The target was a bacterial DUF4276 family protein.

Target sequence: MIESQLGHSISKRFIPYVQMHEFEALLFSDPIIFAKSIDKPAIASELLTIRNSFASPEEINDGPMTAPSKRILTLIAEYQKPTMGVIGALEINLPVLRHECQLFNKWLCCLEHLSS

Starting minibinder sequence: QLTIDEAIDELFRILAASDADEVVLSAAAVVDEDSGEITIEIRRRNRDGKREGRSRLSASATVQ

Folding the sequences together gives this model.
């Protein structure tokens, strides 16, 4: 464990990641692809309106009552993360998520740099 | 024992597969410079705070 090794190894590096309150913030990285991936293309414009009111998807967590998942549930009452969220994330895919979510991307870049 | 690229893919799967209402509280990587082992820990909690969980991945910086 890290604490048990402090006296023996000062060579450990700690690479923290900025907290994300909800996974669903990432789904706003491409609202059009997300809406299509779950067979709800009609709500793409409403999701896009939400996305465009923030500088990045990672900022869509400005309060407990306006959390990303609650925003999605308001538009899609039957939304379920294990099916719809997963399908949406896979269709959006990591390159788009990393492009839109700069904090997430920076942390991943730090990890990739470790393998130089 | 994952490569860095495999660990990133698995991390994405963990984030995507979380139960409804789960919130990622933090993620961190610790690198053991002597061994090249990388440990990624993800702490999650549901929104009401009644359940907490940890997920841990191990990867090697010296294997591609």
């Amino acid at each position: 464990m890290i604490e048990s090794q402090l006296g023996h190894s000062i060579s450990k590096r700690f690479i923290p990641y900025v907290q994300m309150h909800e996974f669903e913030a990432l789904l706003f990285s491409d609202p059009i692809i997300f809406a299509k991936s779950i067979d709800k293309p009609a709500i793409a414009s409403e999701l896009l309106t939400i996305r465009n009111s923030f500088a990045s998807p990672e900022e869509i967590n400005d309060g407990p009552m306006t959390a990303p998942s609650k925003r999605i549930l308001t538009l899609i009452a039957e939304y379920q993360k294990p099916t719809m969220g997963v399908i949406g994330a896979l269709e959006i895919n990591l390159p788009v998520l990393r492009h839109e979510c700069q904090l997430f991307n920076k942390w991943l870049c730090c990890l990739e740099h470790l393998s130089s | 024992q994952l490569t860095i690229d495999e660990a990133i893919d698995e991390l994405f799967r963990i984030l995507a597969a979380s139960d409804a209402d789960e919130v990622v509280l933090s993620a961190a990587a610790v690198v053991d410079e002597d061994s090249g082992e990388i440990t990624i820990e993800i702490r999650r909690r549901n929104r009401d705070g009644k359940r907490e969980g940890r997920s841990r991945l191990s990867a090697s910086a010296t294997v591609q």

All structures and binding outcomes here were computed predictions, and none was measured in an experiment.

When I4R, E33S and Q64N were introduced into the starting binder, the predicted complex was much weaker. Binder I4 had rested against target L111, E112 and S115, and binder E33 had formed a salt bridge with target R13. The variant could not be placed reliably, so loss of hydrophobic packing and charge pairing was only a possible cause. The starting sequence remained the working design.

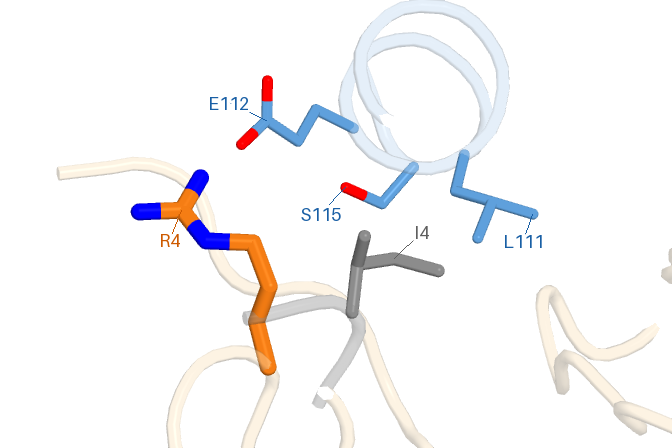
I4R beside target L111, E112 and S115, with the old side chain gray, the new one orange and target residues blue. In every panel, a dashed line is a polar contact in that particular model; the text counts only contacts that most of the models share.

Applied to the working design, V30Y, E33Y and Q64T disfavored predicted binding and were dropped. Binder Y30 met target F14 instead of K12, while binder Y33 kept its contact with target S11 but lost the salt bridge to R13. Binder V31 also lost touch with that arginine, suggesting that this end of the interface had loosened.

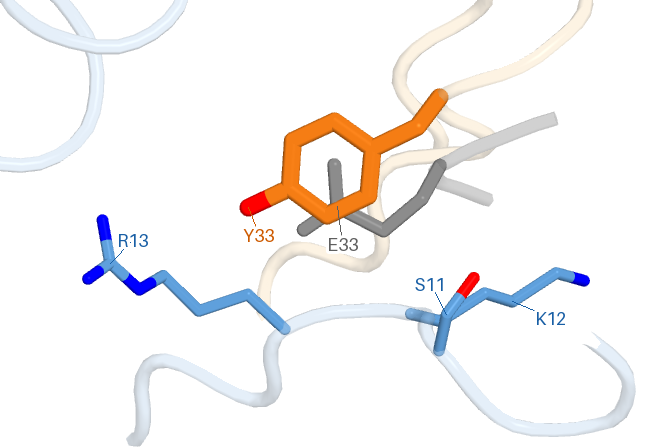
E33Y with target S11, K12 and R13.

If the binder underwent A29L and Q64E, its complex was expected to form less readily. Binder L29 kept the backbone hydrogen bond to target I15 and added packing against I15, W107, C110 and L111, while binder A61 lost target L114. The added contacts brought no net benefit, perhaps because leucine crowded a close fit, and neither mutation was kept.

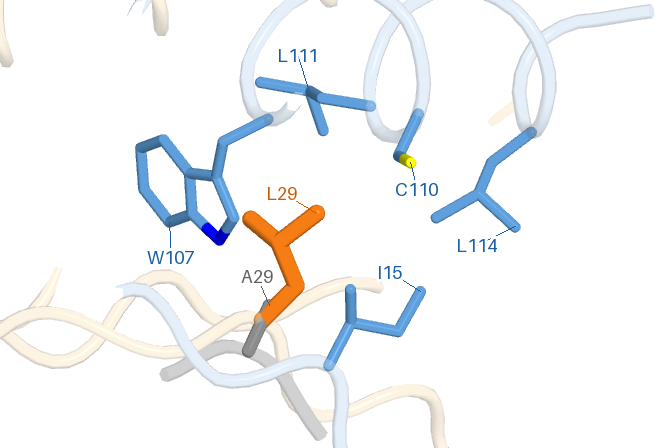
A29L among target I15, W107, C110, L111 and L114.

Once A16D, L25F and A29V were introduced, the modelled interaction weakened sharply, leaving no dependable binding geometry. Binder A16 had lain against target F23, a nonpolar neighbor likely to suit aspartate poorly. That effect could not be separated from the larger side chains on the binder's first strand, and the variant was discarded.

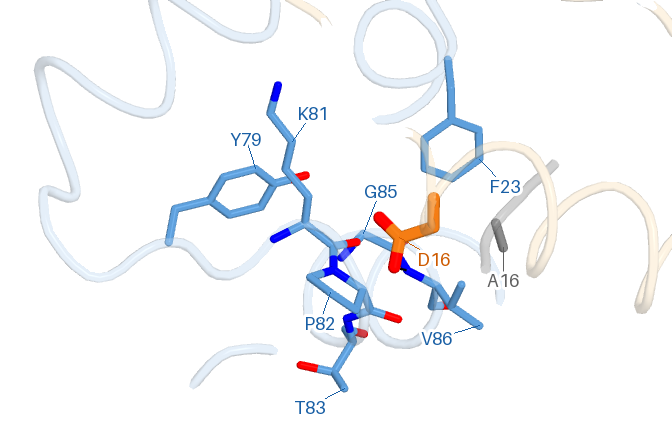
A16D near target F23, K81, P82 and V86.

With I4E, L15M and A29V introduced, the computed complex was far weaker, and the working design stood. Binder I4 and L15 had covered target L111 and F104, respectively. The new contacts were uncertain, but a charge beside leucine or a branched side chain at binder position 29 could have disturbed the fit.

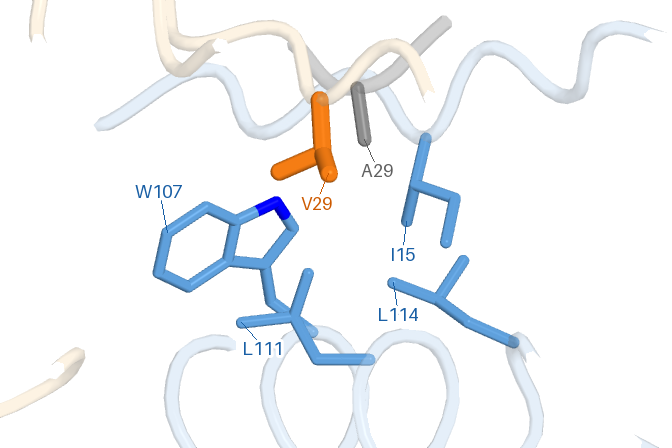
A29V with target I15, W107, L111 and L114.

Made on the working design, I4Y, V24H and A27F disfavored binding in the prediction and were set aside. Binder A27 had shared a backbone hydrogen bond with target Y17 while sitting against W107. A phenyl ring may have been too large there, although the variant gave no trustworthy placement to confirm it.

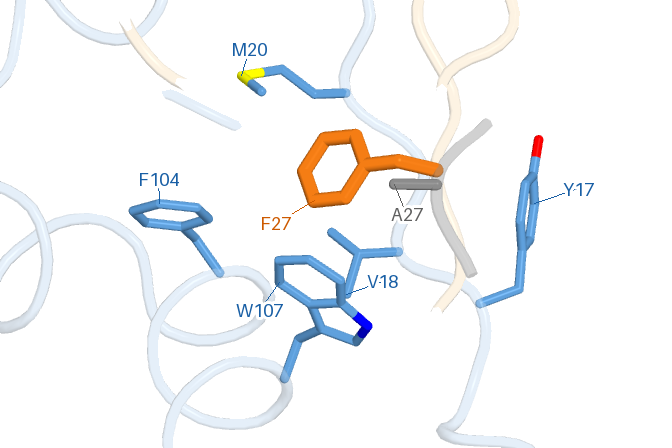
A27F beside target Y17, V18, F104 and W107.

After the binder underwent I4A, R47L and A61R, its complex was predicted to form much less readily. Binder I4 and A61 had contacted target L111 and L114, respectively, and binder R47 had made a salt bridge with target E22. Each mutation plausibly compromised one of these, but the new arrangement was unresolved. None was retained.

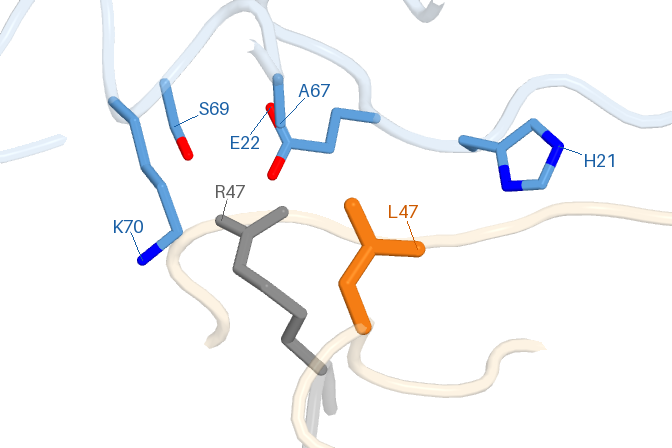
R47L near target H21, E22 and S69, with the variant laid onto the earlier design's pose.

Once V23K, E33D and I38V were in place, the predicted interaction strengthened, and this variant became the working design. Binder D33 preserved the salt bridge to target R13 and added a backbone hydrogen bond with S11, so the shorter acid may have let the strand pairing extend. Binder V38 still met target L114. Binder K23 gave up packing against target H21, and binder R47 lost its salt bridge to target E22, which suggested that those contacts were dispensable.

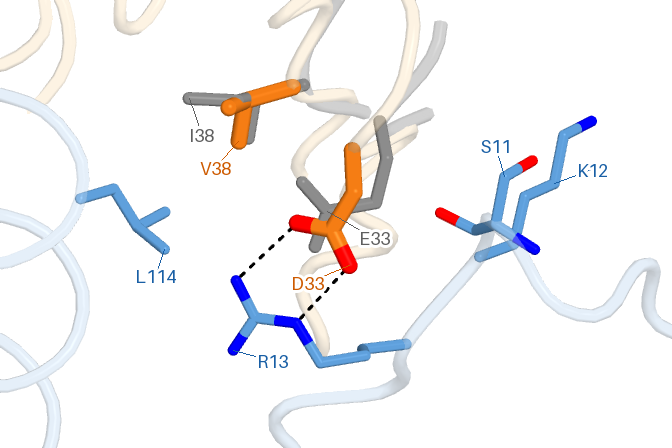
E33D and I38V with target S11, K12, R13 and L114.

When L15Y, V24L and A29L were introduced, the modelled complex was much weaker and had no reliable geometry. Binder L15 had contacted target F104, and binder V24 had leaned on target M20. All three replacements were larger, making crowding a reasonable guess, in line with the earlier variant containing A29L. The working design was unchanged.

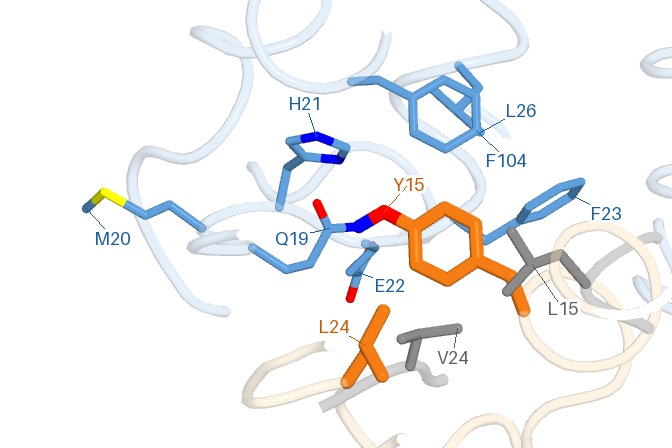
L15Y and V24L near target M20, F23, L26 and F104.

Applied together, L11F, F12H and A16G disfavored computed binding and were not adopted. Binder F11 reached target F104 as well as W107, but binder H12 held only target N93 and L94, losing A89 and L97. The more polar histidine, or the tendency of glycine to destabilize a helix, may have outweighed the new aromatic contact.

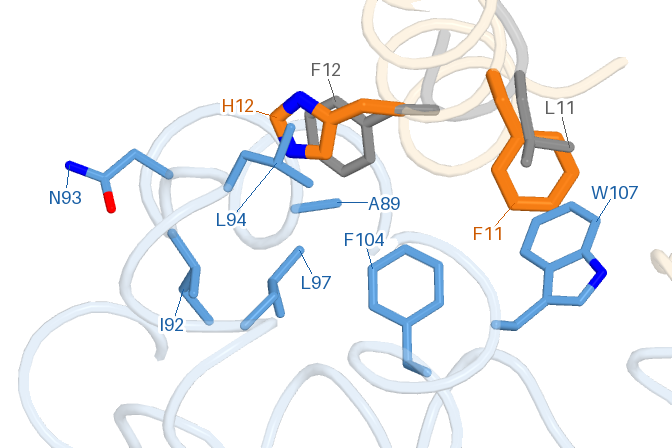
F12H and L11F with target A89, N93, L94, L97, F104 and W107.

If the binder took on F12Q and D32H, its complex was expected to form far less readily. Binder Q12 stayed against target L94 and L97 and hydrogen-bonded to the backbone of A89, while binder H32 kept the contact with target K12. The likelier explanation was that a polar amide could not replace a phenyl ring on this hydrophobic patch. Both mutations were dropped.

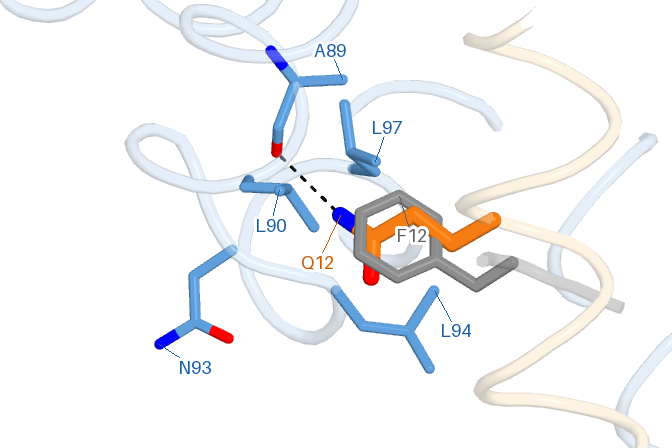
F12Q among target A89, L90, N93, L94 and L97.

Once K23R, A28F and V30M were introduced, the predicted interaction persisted about unaltered, so the working design stayed. Binder F28 gained contact with target F14, binder M30 kept target F14 but lost K12, and binder R23 only grazed the target. Binder positions 28 and 30 seemed to have room for bulk, consistent with side chains alternating between the two faces of a strand.

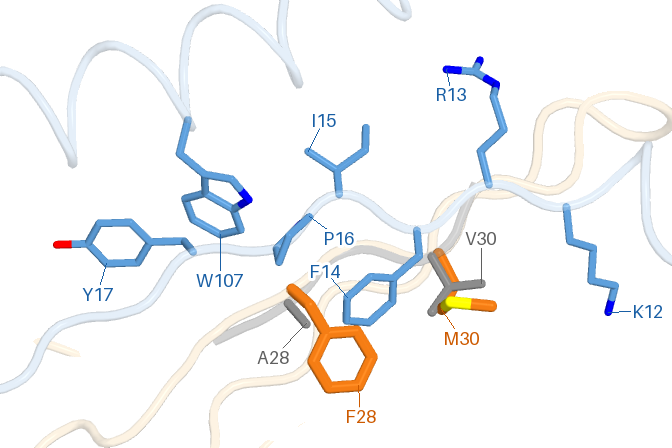
A28F and V30M along target K12, F14, P16 and Y17.

Applied to the working design, the binder mutations R13F, S18P and A20E favored predicted binding and were carried forward. Binder R13 had lacked a lasting partner, whereas F13 lay against target L90. In the binder's loop, P18 settled against target F23 and K81, and binder E20 contacted target P82 and made a backbone hydrogen bond to K81. Wider hydrophobic coverage and a stiffer loop could both have contributed.

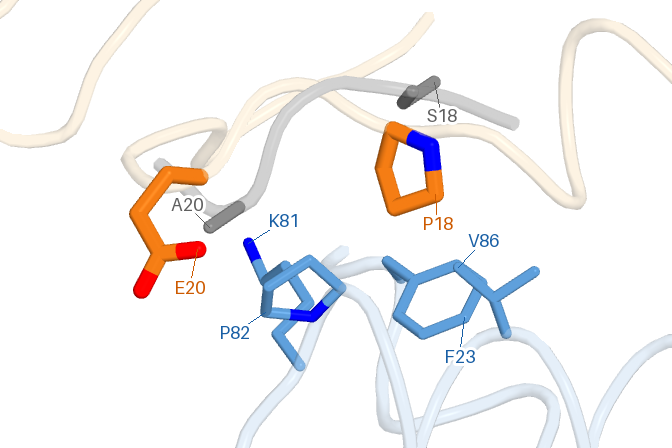
S18P and A20E with target F23, K81, P82 and V86.

When L11F and Q64I were introduced, the computed complex was tighter, and both joined the working design. Binder L11 had touched only target W107, while F11 engaged the aromatic cluster of target Y17, F104 and W107. Binder L15 and L25 also gained target L26 and Y17, respectively. Because binder position 64 still had no consistent contact, L11F was the probable contributor, and its companion mutations may have masked this earlier.

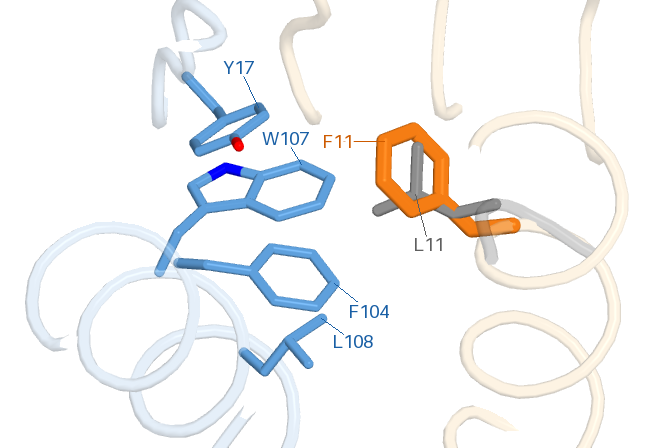
L11F beside target Y17, F104, W107 and L108.

If the binder underwent E20V and L25Q, its complex was predicted to form much less readily. Binder V20 lost the hydrogen bond to target K81, and binder Q25 lost both the packing against target Y17 and the backbone pairing with Q19. Binder F11 and P18 shed contacts too, suggesting that the disturbance had spread. The variant was rejected.

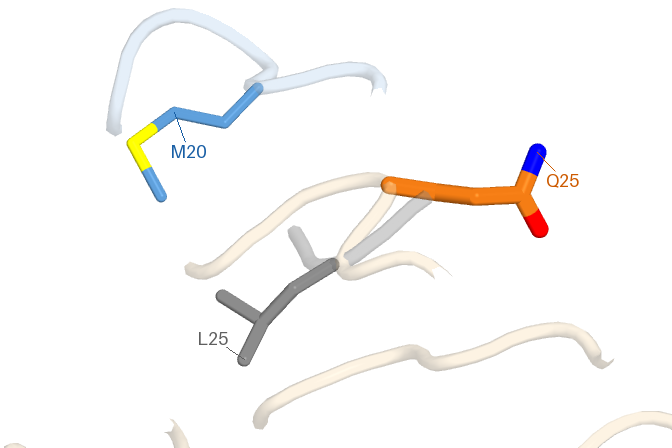
L25Q near target M20, with the old binder laid onto the new pose.

Once F12K and A29I were made, the modelled interaction weakened greatly, and neither was kept. Binder F12 had covered target L90, N93, L94 and L97, and binder A29 had paired with the backbone of target I15. No credible placement emerged, but charge on a nonpolar patch and bulk in a narrow space would both fit the earlier results.

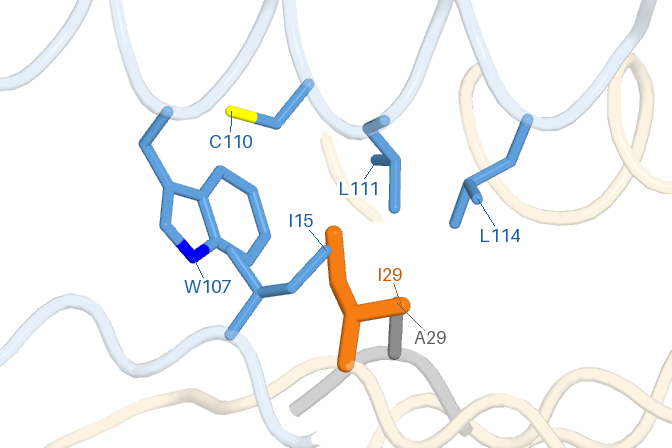
A29I among target I15, W107, C110, L111 and L114.

Added to the working design, A16L, V30S and D32P disfavored predicted binding and were discarded. Binder L16 pressed against target F23 and L90, but binder P18 lost the former and binder F12 the latter, as though leucine had displaced its neighbors. Binder S30 and P32 both left target K12, for F14 and L114 respectively, and proline may also have distorted the strand.

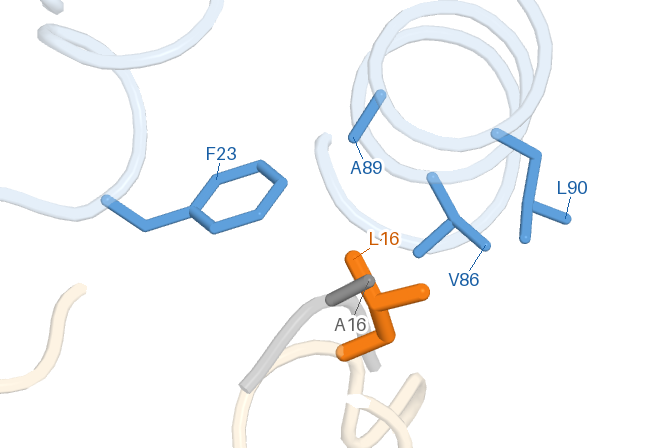
A16L with target F23, V86, A89 and L90.

The best design overall carried L11F, R13F, S18P, A20E, V23K, E33D, I38V and Q64I. It was predicted to bind far better than the start, with a confidently modelled interface.

Final sequence: QLTIDEAIDEFFFILAAPDEDEKVLSAAAVVDDDSGEVTIEIRRRNRDGKREGRSRLSASATVI

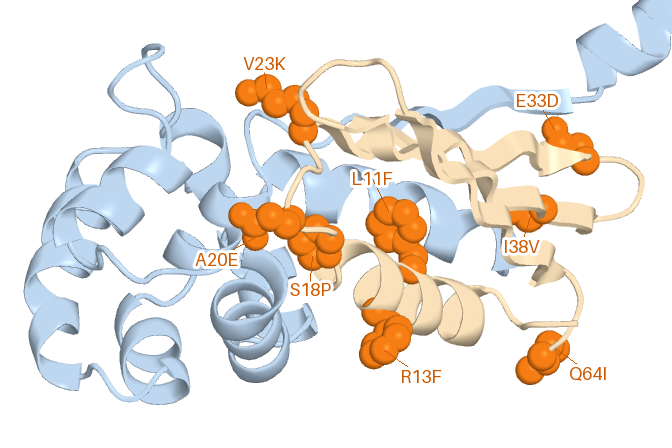
The whole final complex, with the target pale blue, the binder pale orange and side chains that differ from the start as orange spheres.

The predictions favored a binder that laid a hydrophobic helix face over the target's helices. Aromatic rings suited binder position 11, against target Y17, F104 and W107, and binder positions 12 and 13, on the patch around target L90. Aliphatic binder I4, I8 and L15 completed that face. In the following loop, the favored design placed binder P18 against target F23 and binder E20 at target K81 and P82.

They also favored strand pairing, with the backbones of binder L25, A27, A29, V31 and D33 bonded to target Q19, Y17, I15, R13 and S11, respectively. The preferred binder side chains were hydrophobic at 25 and 31, small at 27 and 29, and acidic at 33, opposite target R13. Binder positions 28 and 30 tolerated larger groups.

Since mutations always came in combination, the liabilities were inferred. The predictions argued against replacing binder I4, putting polar or charged residues at 12 or 25, enlarging the alanines at 16, 27 or 29, placing proline in the pairing strand, or removing the acid at 33.